# Binder substitutions at a helix and strand of an LprI family protein

A phenylalanine sat where a short strand of the target gave way to a helix, its ring flanked by a histidine, a leucine and an arginine. The target was a lysozyme inhibitor LprI family protein from Paraburkholderia, possibly just one domain of it, and the binder was an 80-residue minibinder. All structures here were modeled, so every effect on binding is a prediction and not a measurement.

Target sequence: TPASLRSERPASRETAVHLHAKRVSSFHELRMQDVVDEKSAKSPSCKARLEKKIAAWKKRRDASCKKSAEAENGGGSIVPMEIAACQAAETDRMAKIVGASQRCN

Starting binder: MSDAEFKSLLRETDRILSAFGITPERGELAEEGGRWKLYVKAKSEKYSTLPPEAAEKLRALARKYGIDPSNVIIELVPAQ

Co-folded model of the target and the binder:
């Protein structure tokens, strides 16, 4: 049957396969949101407070990752990839911190 | 497809691929001509193409969410 699922390595010309997507999601962000939801499941007001703290942390993450990537490379074309890698690593670290914390009420 | 369904699809995708040591990074969902298309970029040290068992589970998952498996693309990138 022709109903097959495909997998690919990237093309040699740095062109990645992509869709003109209506919706895009980072799996790192999804995993963090799941942890936040678990820790605040019993209280909408606690969820709002935790999400506000996470939103503030994301702004700091983005600024720090940009600054760190620029400092290490002096600019250039690889800086966006290094920012994304930094953001992914920091997001995983924060998810572990939130996951280790007590549920809020 | 709702946002909740999209997130559920991605969570199940993550679970399936992670069991094979394949780590999803990004998911994109688009509608073209009334059909859903799914793209997932994932890191893999071991595999350049999906293991048959993973591919079969992902086909079943795609059908569960109303996505033709031929419209699912899994891009595997080295972990380096």
């Amino acid at each position: 049957t022709p109903a097959s699922l495909r997998s690919e390595r990237p093309a040699s010309r740095e062109t990645a396969v992509h869709l003109h997507a209506k919706r895009v999601s980072s799996f790192h962000e999804l995993r963090m949101q799941d942890v936040v939801d678990e820790k605040s499941a019993k209280s909408p007001s606690c969820k709002a407070r935790l999400e506000k703290k996470i939103a503030a942390w994301k702004k700091r993450r983005d600024a720090s990752c940009k600054k760190s990537a620029e400092a290490e490379n002096g600019g250039g074309s690889i800086v966006p990839m290094e920012i994304a890698a930094c953001q992914a690593a920091e997001t995983d670290r924060m998810a572990k911190i939130v996951g280790a914390s007590q549920r809020c009420n | 497809m709702s946002d909740a369904e999209f997130k559920s699809l991605l969570r199940e995708t993550d679970r399936i691929l992670s069991a094979f040591g394949i780590t999803p990074e990004r998911g994109e969902l688009a509608e073209e001509g009334g059909r859903w298309k799914l793209y997932v970029k994932a890191k893999s040290e071991k595999y350049s193409t999906l293991p048959p068992e993973a591919a079969e589970k992902l086909r079943a998952l795609a059908r569960k969410y109303g996505i033709d498996p031929s419209n699912v693309i899994i891009e595997l990138v080295p972990a380096q």

That phenylalanine was target F27. The binder's first helix lay against it, while its first strand paired with the target backbone from R23 to F27. Each design below made substitutions in the parent sequence, meaning the best binder up to that point, and was compared with it.

## Design 1: R11E+L58V+R63E+I74V

Binder R11 had touched target L30 and formed a salt bridge with target D34. L58 had rested on target L5, I74 had made backbone hydrogen bonds to target R6 and E8, and R63 had no lasting contact.

This combination was predicted to bind worse and was dropped. E11 put a negative charge beside target D34, V58 and V74 lost their contacts, and binder E25 lost its hydrogen bond to target H28. Repulsion was a plausible contributor, though not separable from the other changes.

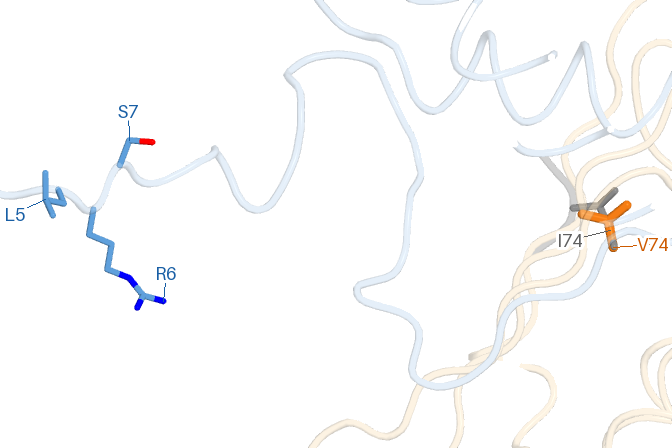
I74V near target L5, R6 and S7, with the old side chain gray, the new one orange and target residues blue. Only one of the repeated predictions is pictured each time, with dashes for its possible hydrogen bonds; the text follows the consensus of the predictions, so the two can differ.

## Design 2: D14V+E28Y+S44E+L50T

Binder D14 had lain against target F27 and paired with target R31. E28 had touched target V24, the L50 backbone had bonded to target S7, and S44 had no steady partner.

The substitutions were predicted to destabilize the complex greatly, and the parent sequence stayed. No reliable binding arrangement emerged. Valine could not replace the D14 salt bridge, which offered one possible explanation.

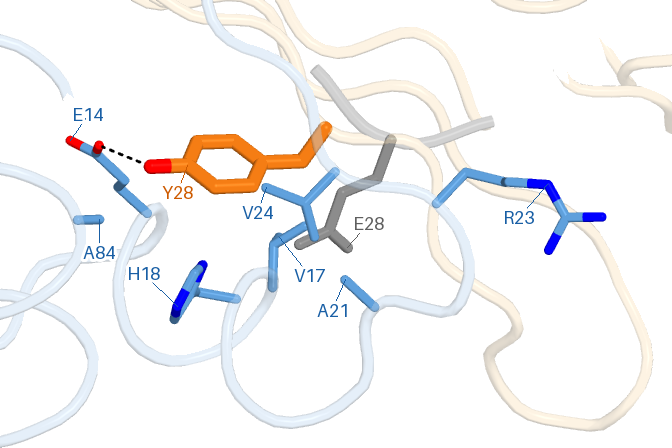
E28Y with target E14, V17, H18, A21 and V24.

## Design 3: R26M+V40P+R59T+E75N

Binder R26, V40, R59 and E75 had contacted target V24, F27, L5 and P10, respectively.

Predicted binding was far worse, with no trustworthy placement of the binder, so none was kept. Proline lacks a backbone NH, and V40P may have disrupted the second strand beneath target F27.

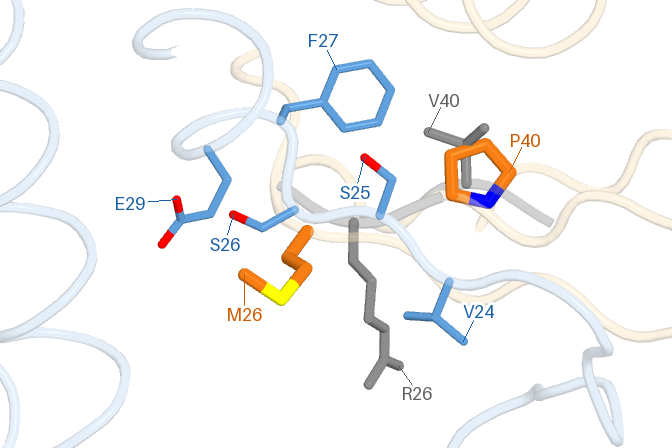
R26M+V40P laid onto the parent's pose, near target V24, S25 and F27.

## Design 4: F6L

In the binder's first helix, F6 had packed against target R23 and S25.

Leucine was predicted to bind worse and was rejected. It reached only target R23, and binder E25 lost touch with target H28. The smaller side chain probably filled this space less well than a flat phenyl ring.

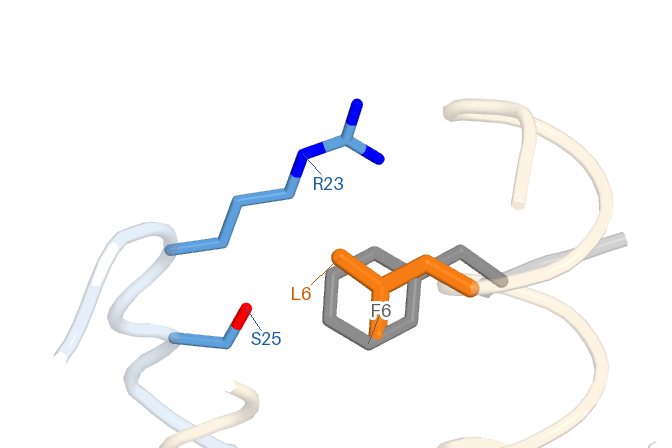
F6L beside target R23 and S25.

## Design 5: K7F+P24W+E25M+S48T

Binder K7 had touched target L30. P24 had rested on target F27 and hydrogen-bonded through its backbone to target R31. E25 had bonded to the target's F27 backbone and to H28, while S48 only grazed target S7 and R9.

A large predicted destabilization ruled this design out, and its pose was uncertain. Tryptophan may have crowded the space beside target F27, although no substitution was isolated.

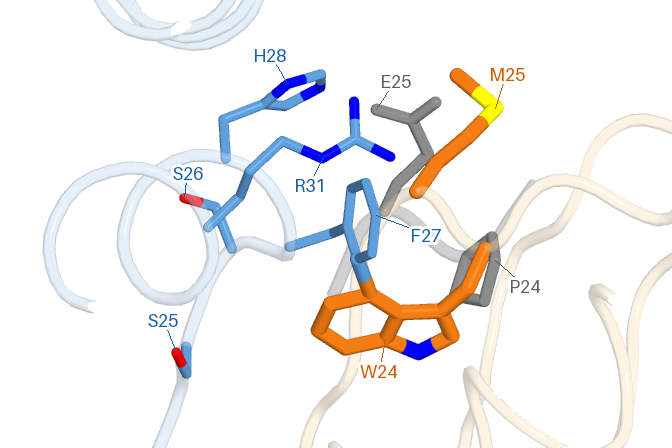
P24W+E25M near target F27, H28 and R31.

## Design 6: D68G+E75L

Binder D68, in a loop, had no regular contact, and E75, in the third strand, had touched target P10.

Predicted binding was essentially unchanged, so the parent sequence remained. L75 met target E8 instead. Binder F6, L29 and E31 gained contacts along the target strand, while E25 lost its bond to target H28. Neither removed carboxylate seemed essential in this setting.

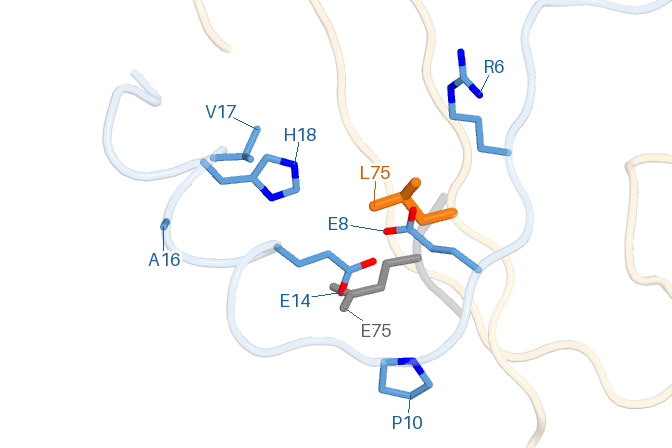
E75L near target R6, E8 and P10.

## Design 7: D14S+L50F

Binder D14 had contacted target F27 and R31, and L50 had made its backbone bond to target S7.

The pair was predicted to bind worse and was discarded. The model could not settle on a complex. Serine, like valine earlier, removed the charge facing target R31, but both designs also altered binder L50, leaving the cause open.

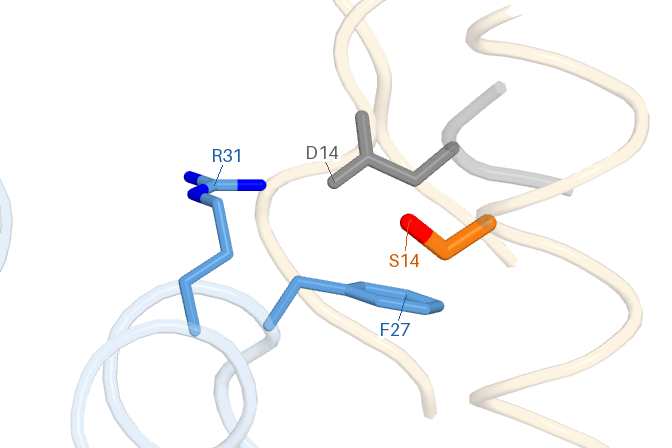
D14S beside target F27 and R31.

## Design 8: L10N+R11F+A30N+L38M

Binder L10 had packed on target F27 and L30, and R11 on target L30 and D34. A30 had touched target L19, whereas L38 had no persistent contact.

These substitutions were predicted to destabilize the complex and went no further. With no dependable pose to inspect, the likely costs were a polar asparagine facing hydrophobic target residues and the missing salt bridge to target D34.

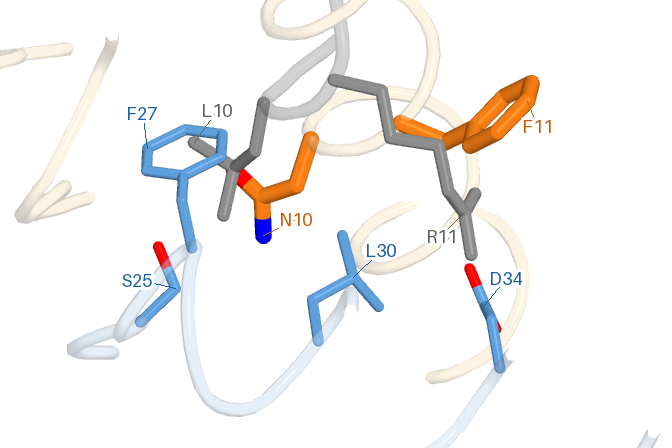
L10N+R11F near target F27, L30 and D34.

## Design 9: E28Y

Binder E28, in the first strand, had touched only target V24.

Tyrosine was predicted to bind better, and this design became the parent sequence. Y28 packed against target E14, V17, H18, A21 and V24 and hydrogen-bonded to target E14. Binder F6, L29 and E31 also gained contacts with target V24, R23 and K22, respectively.

The ring probably filled a pocket between the target's helix and strand, with its hydroxyl suited to the acidic rim. The same substitution had appeared in design 2, where its companions presumably masked the benefit.

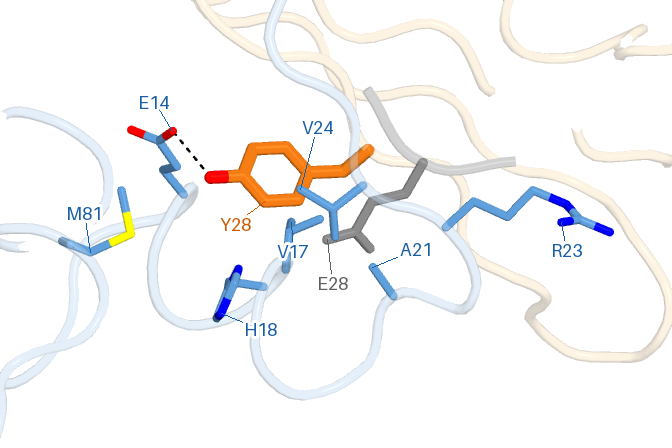
E28Y among target E14, V17, H18, A21 and V24.

## Design 10: F6Y+E25K

Binder F6 had covered target R23, V24 and S25, and E25 had hydrogen-bonded to target F27 and H28.

The design was predicted to bind far worse and was set aside. No convincing pose was found. The added hydroxyl may have fitted poorly, or lysine may have been unwelcome near target H28 and R31.

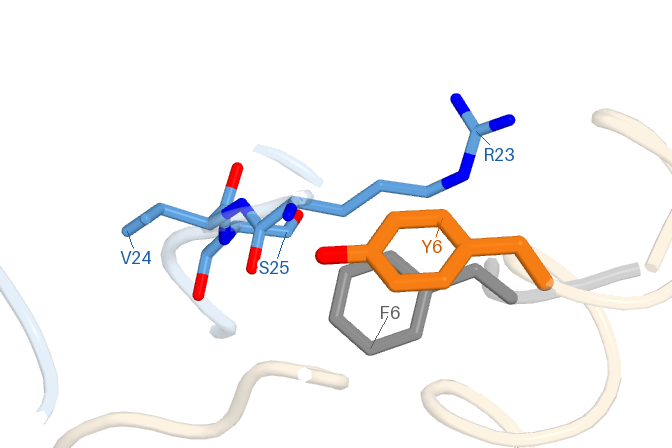
F6Y laid onto the parent's pose, beside target R23, V24 and S25.

## Design 11: E25Y

Binder E25 had made a backbone bond to target F27 and another hydrogen bond to target H28.

Predicted stability hardly moved, and the parent sequence was retained. Y25 kept the backbone bond but not the one to target H28. Binder L50 and I74 regained contacts with target S7 and R6, while Y28 stopped packing on target E14. The H28 bond therefore appeared dispensable.

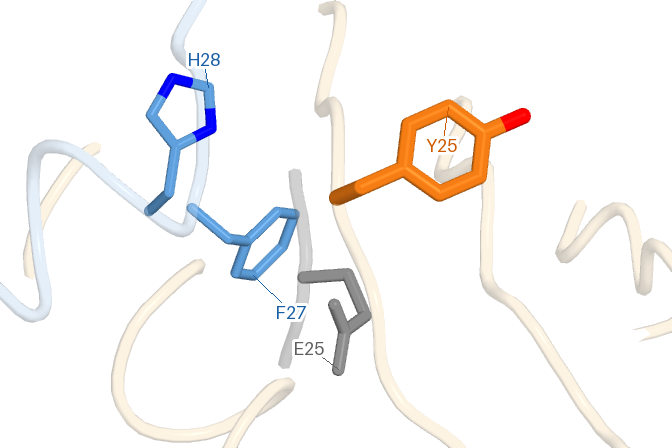
E25Y beside target F27 and H28.

## Design 12: R11Y

Binder R11 had lain against target L30 while forming its salt bridge with target D34.

The prediction was for worse binding, so arginine stayed. Y11 packed on target D34 without pairing with its charge, and binder F6 lost contact with target V24. Together with the designs containing R11E and R11F, this suggested a preference for positive charge here.

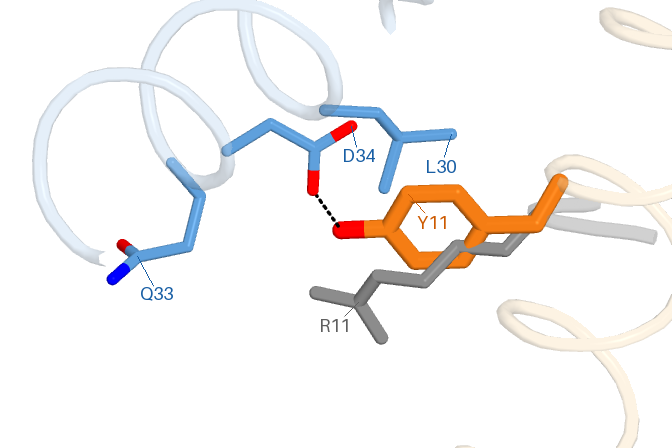
R11Y near target L30, Q33 and D34.

## Design 13: A30V+K41F

Binder A30 had only brushed target H20, A21 and K22. K41, in the second strand, had packed on target E14 and formed a salt bridge with it.

Together the substitutions were predicted to stabilize the complex, and both entered the parent sequence. V30 packed on target A21, F41 lay against target E14, and binder R26 also reached that glutamate. Added nonpolar packing may have outweighed the lost salt bridge, though neither substitution could be credited alone.

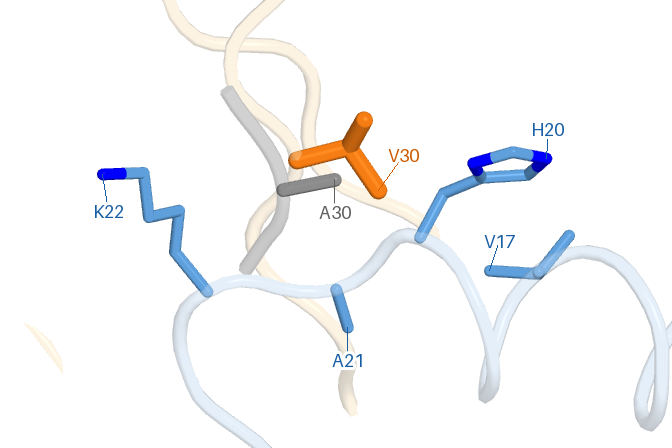
A30V near target H20, A21 and K22.

## Design 14: P24E+V30M+V40M+V72H

Binder P24 had contacted target F27 and R31, V30 had touched target A21, and V40 had packed on target F27. V72 no longer had a steady contact.

This set was predicted to bind much worse and was abandoned. The binder's position was unresolved. Changing two of the side chains around target F27 may have spoiled their fit.

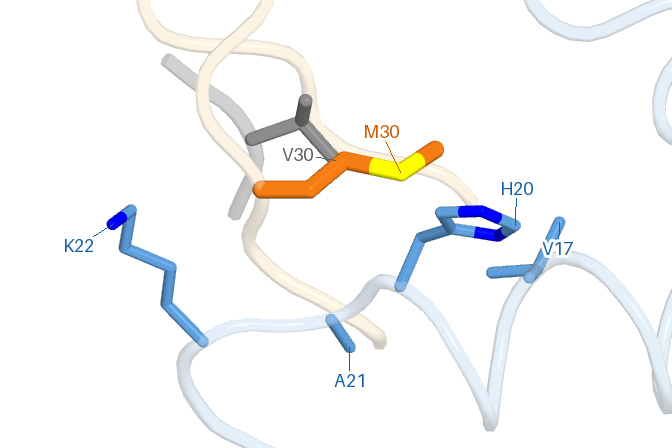
V30M near target H20, A21 and K22.

## Design 15: F6M+L10E

Binder F6 had spanned target R23 to S25, and L10 had packed on target F27 and L30.

Severe destabilization was predicted, leaving the parent sequence in place. No credible complex formed in the model. Burying glutamate against hydrophobic residues was probably costly, and losing the F6 ring may have added to that.

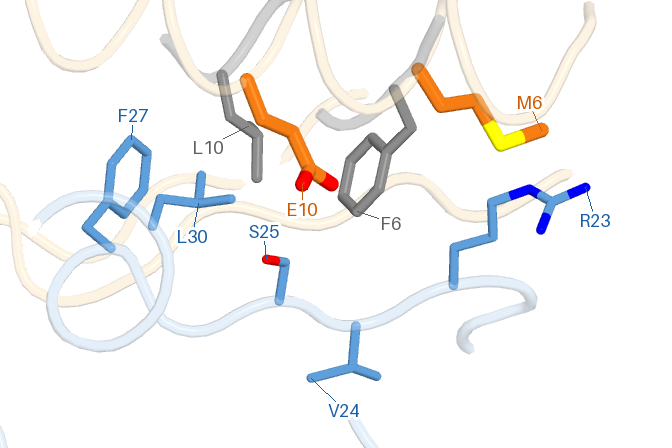
F6M+L10E laid onto the parent's pose, near target R23, S25, F27 and L30.

## Design 16: E31R+F41Y+T49K+P52K

Binder E31 had formed a salt bridge with target K22, and F41 had touched target E14. T49 and P52 had no stable contacts.

The design was predicted to bind about as well as the parent sequence and was not adopted. R31 in the binder still packed on target K22, and Y41 on target E14, while neither new lysine engaged the target. The salt bridge to K22 apparently mattered little.

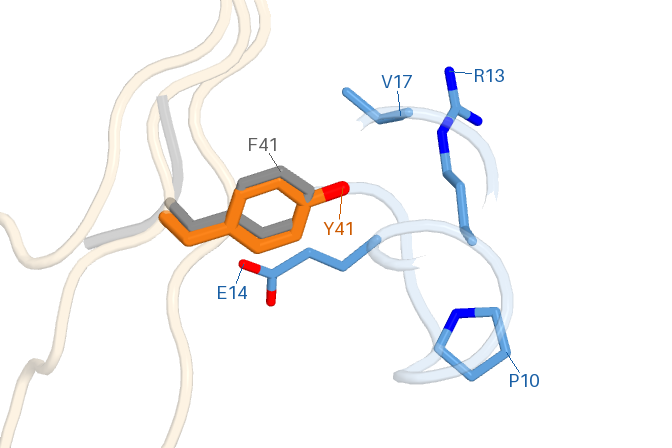
F41Y near target R13, E14 and V17.

## Design 17: P24V

At the start of the first strand, binder P24 had packed on target F27 and accepted a backbone hydrogen bond from target R31.

Valine alone was predicted to bind far worse, so proline stayed. The pose became unreliable despite the similar size of the two residues. Proline's ring probably held the backbone in a shape suited to both contacts, consistent with the designs containing P24W and P24E.

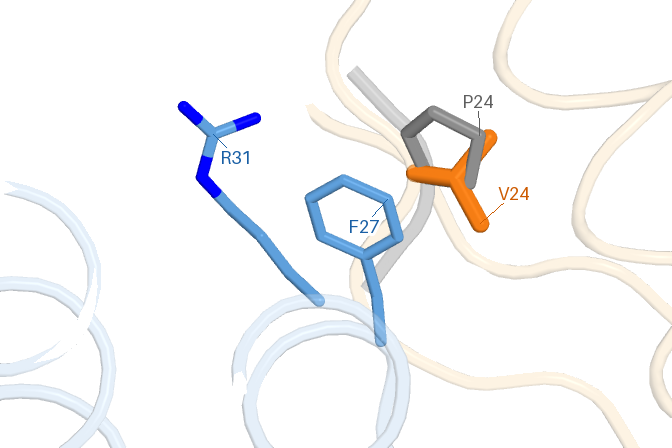
P24V beside target F27 and R31.

## Design 18: K7G+T13I+I73E+A79P

Binder K7 had touched target L30, and I73 had barely reached target R6. T13 and A79 had no sustained contacts.

These substitutions were predicted to bind far better and were all kept. E73 formed a salt bridge with target R13, I13 grazed target F27, and G7 and P79 made no steady contact. Binder F41 extended onto target R13 and V17, and R26 reached target A84. Binder M1 lost its bond to target R23, and F6 withdrew from target V24 and S25. The new charge pair and broader F41 packing plausibly helped, but individual contributions were unknown.

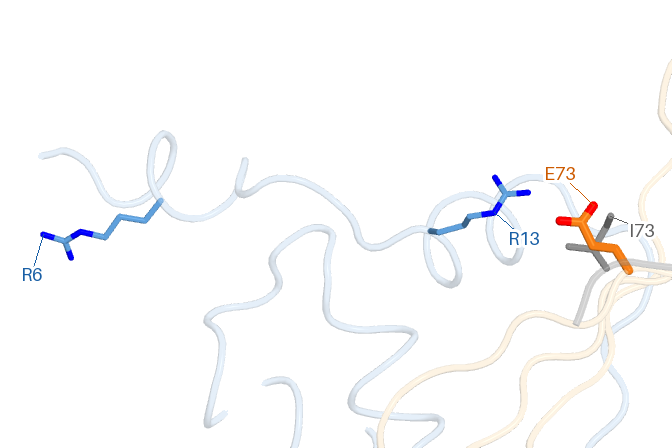
I73E with target R6 and R13.

## The resulting binder

Design 18 was the best overall, carrying K7G+T13I+E28Y+A30V+K41F+I73E+A79P. It was predicted to bind far better than the starting binder, with a confidently modeled interface.

Final binder: MSDAEFGSLLREIDRILSAFGITPERGYLVEEGGRWKLYVFAKSEKYSTLPPEAAEKLRALARKYGIDPSNVEIELVPPQ

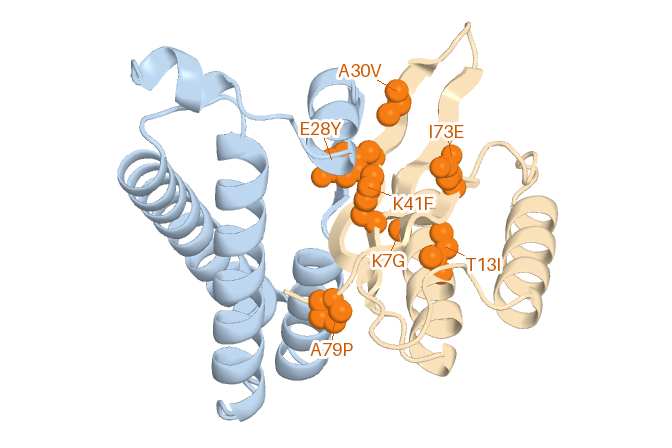
The final complex, with the target pale blue, the binder pale orange and side chains that differ from the start as orange spheres.

## What the predictions favored

The predictions favored a binder strand paired with the target backbone through positions 25, 27 and 29, with binder L10, P24 and V40 gathered around target F27. Single substitutions gave the clearest guidance: proline at binder position 24, phenylalanine at 6 against target R23, arginine at 11 opposite target D34, and tyrosine at 28 between the target's helix and strand.

Support from combined substitutions was less direct. It favored valine at binder position 30, an aromatic ring at 41, aspartate at 14 facing target R31, and glutamate at 73 facing target R13. Binder positions 25 and 31 tolerated some change.

The changes to avoid were replacing binder P24, shrinking F6 and removing the positive charge at 11. More tentatively, the predictions also disfavored a polar side chain at binder position 10, an uncharged one at 14, and proline in the strand at 40.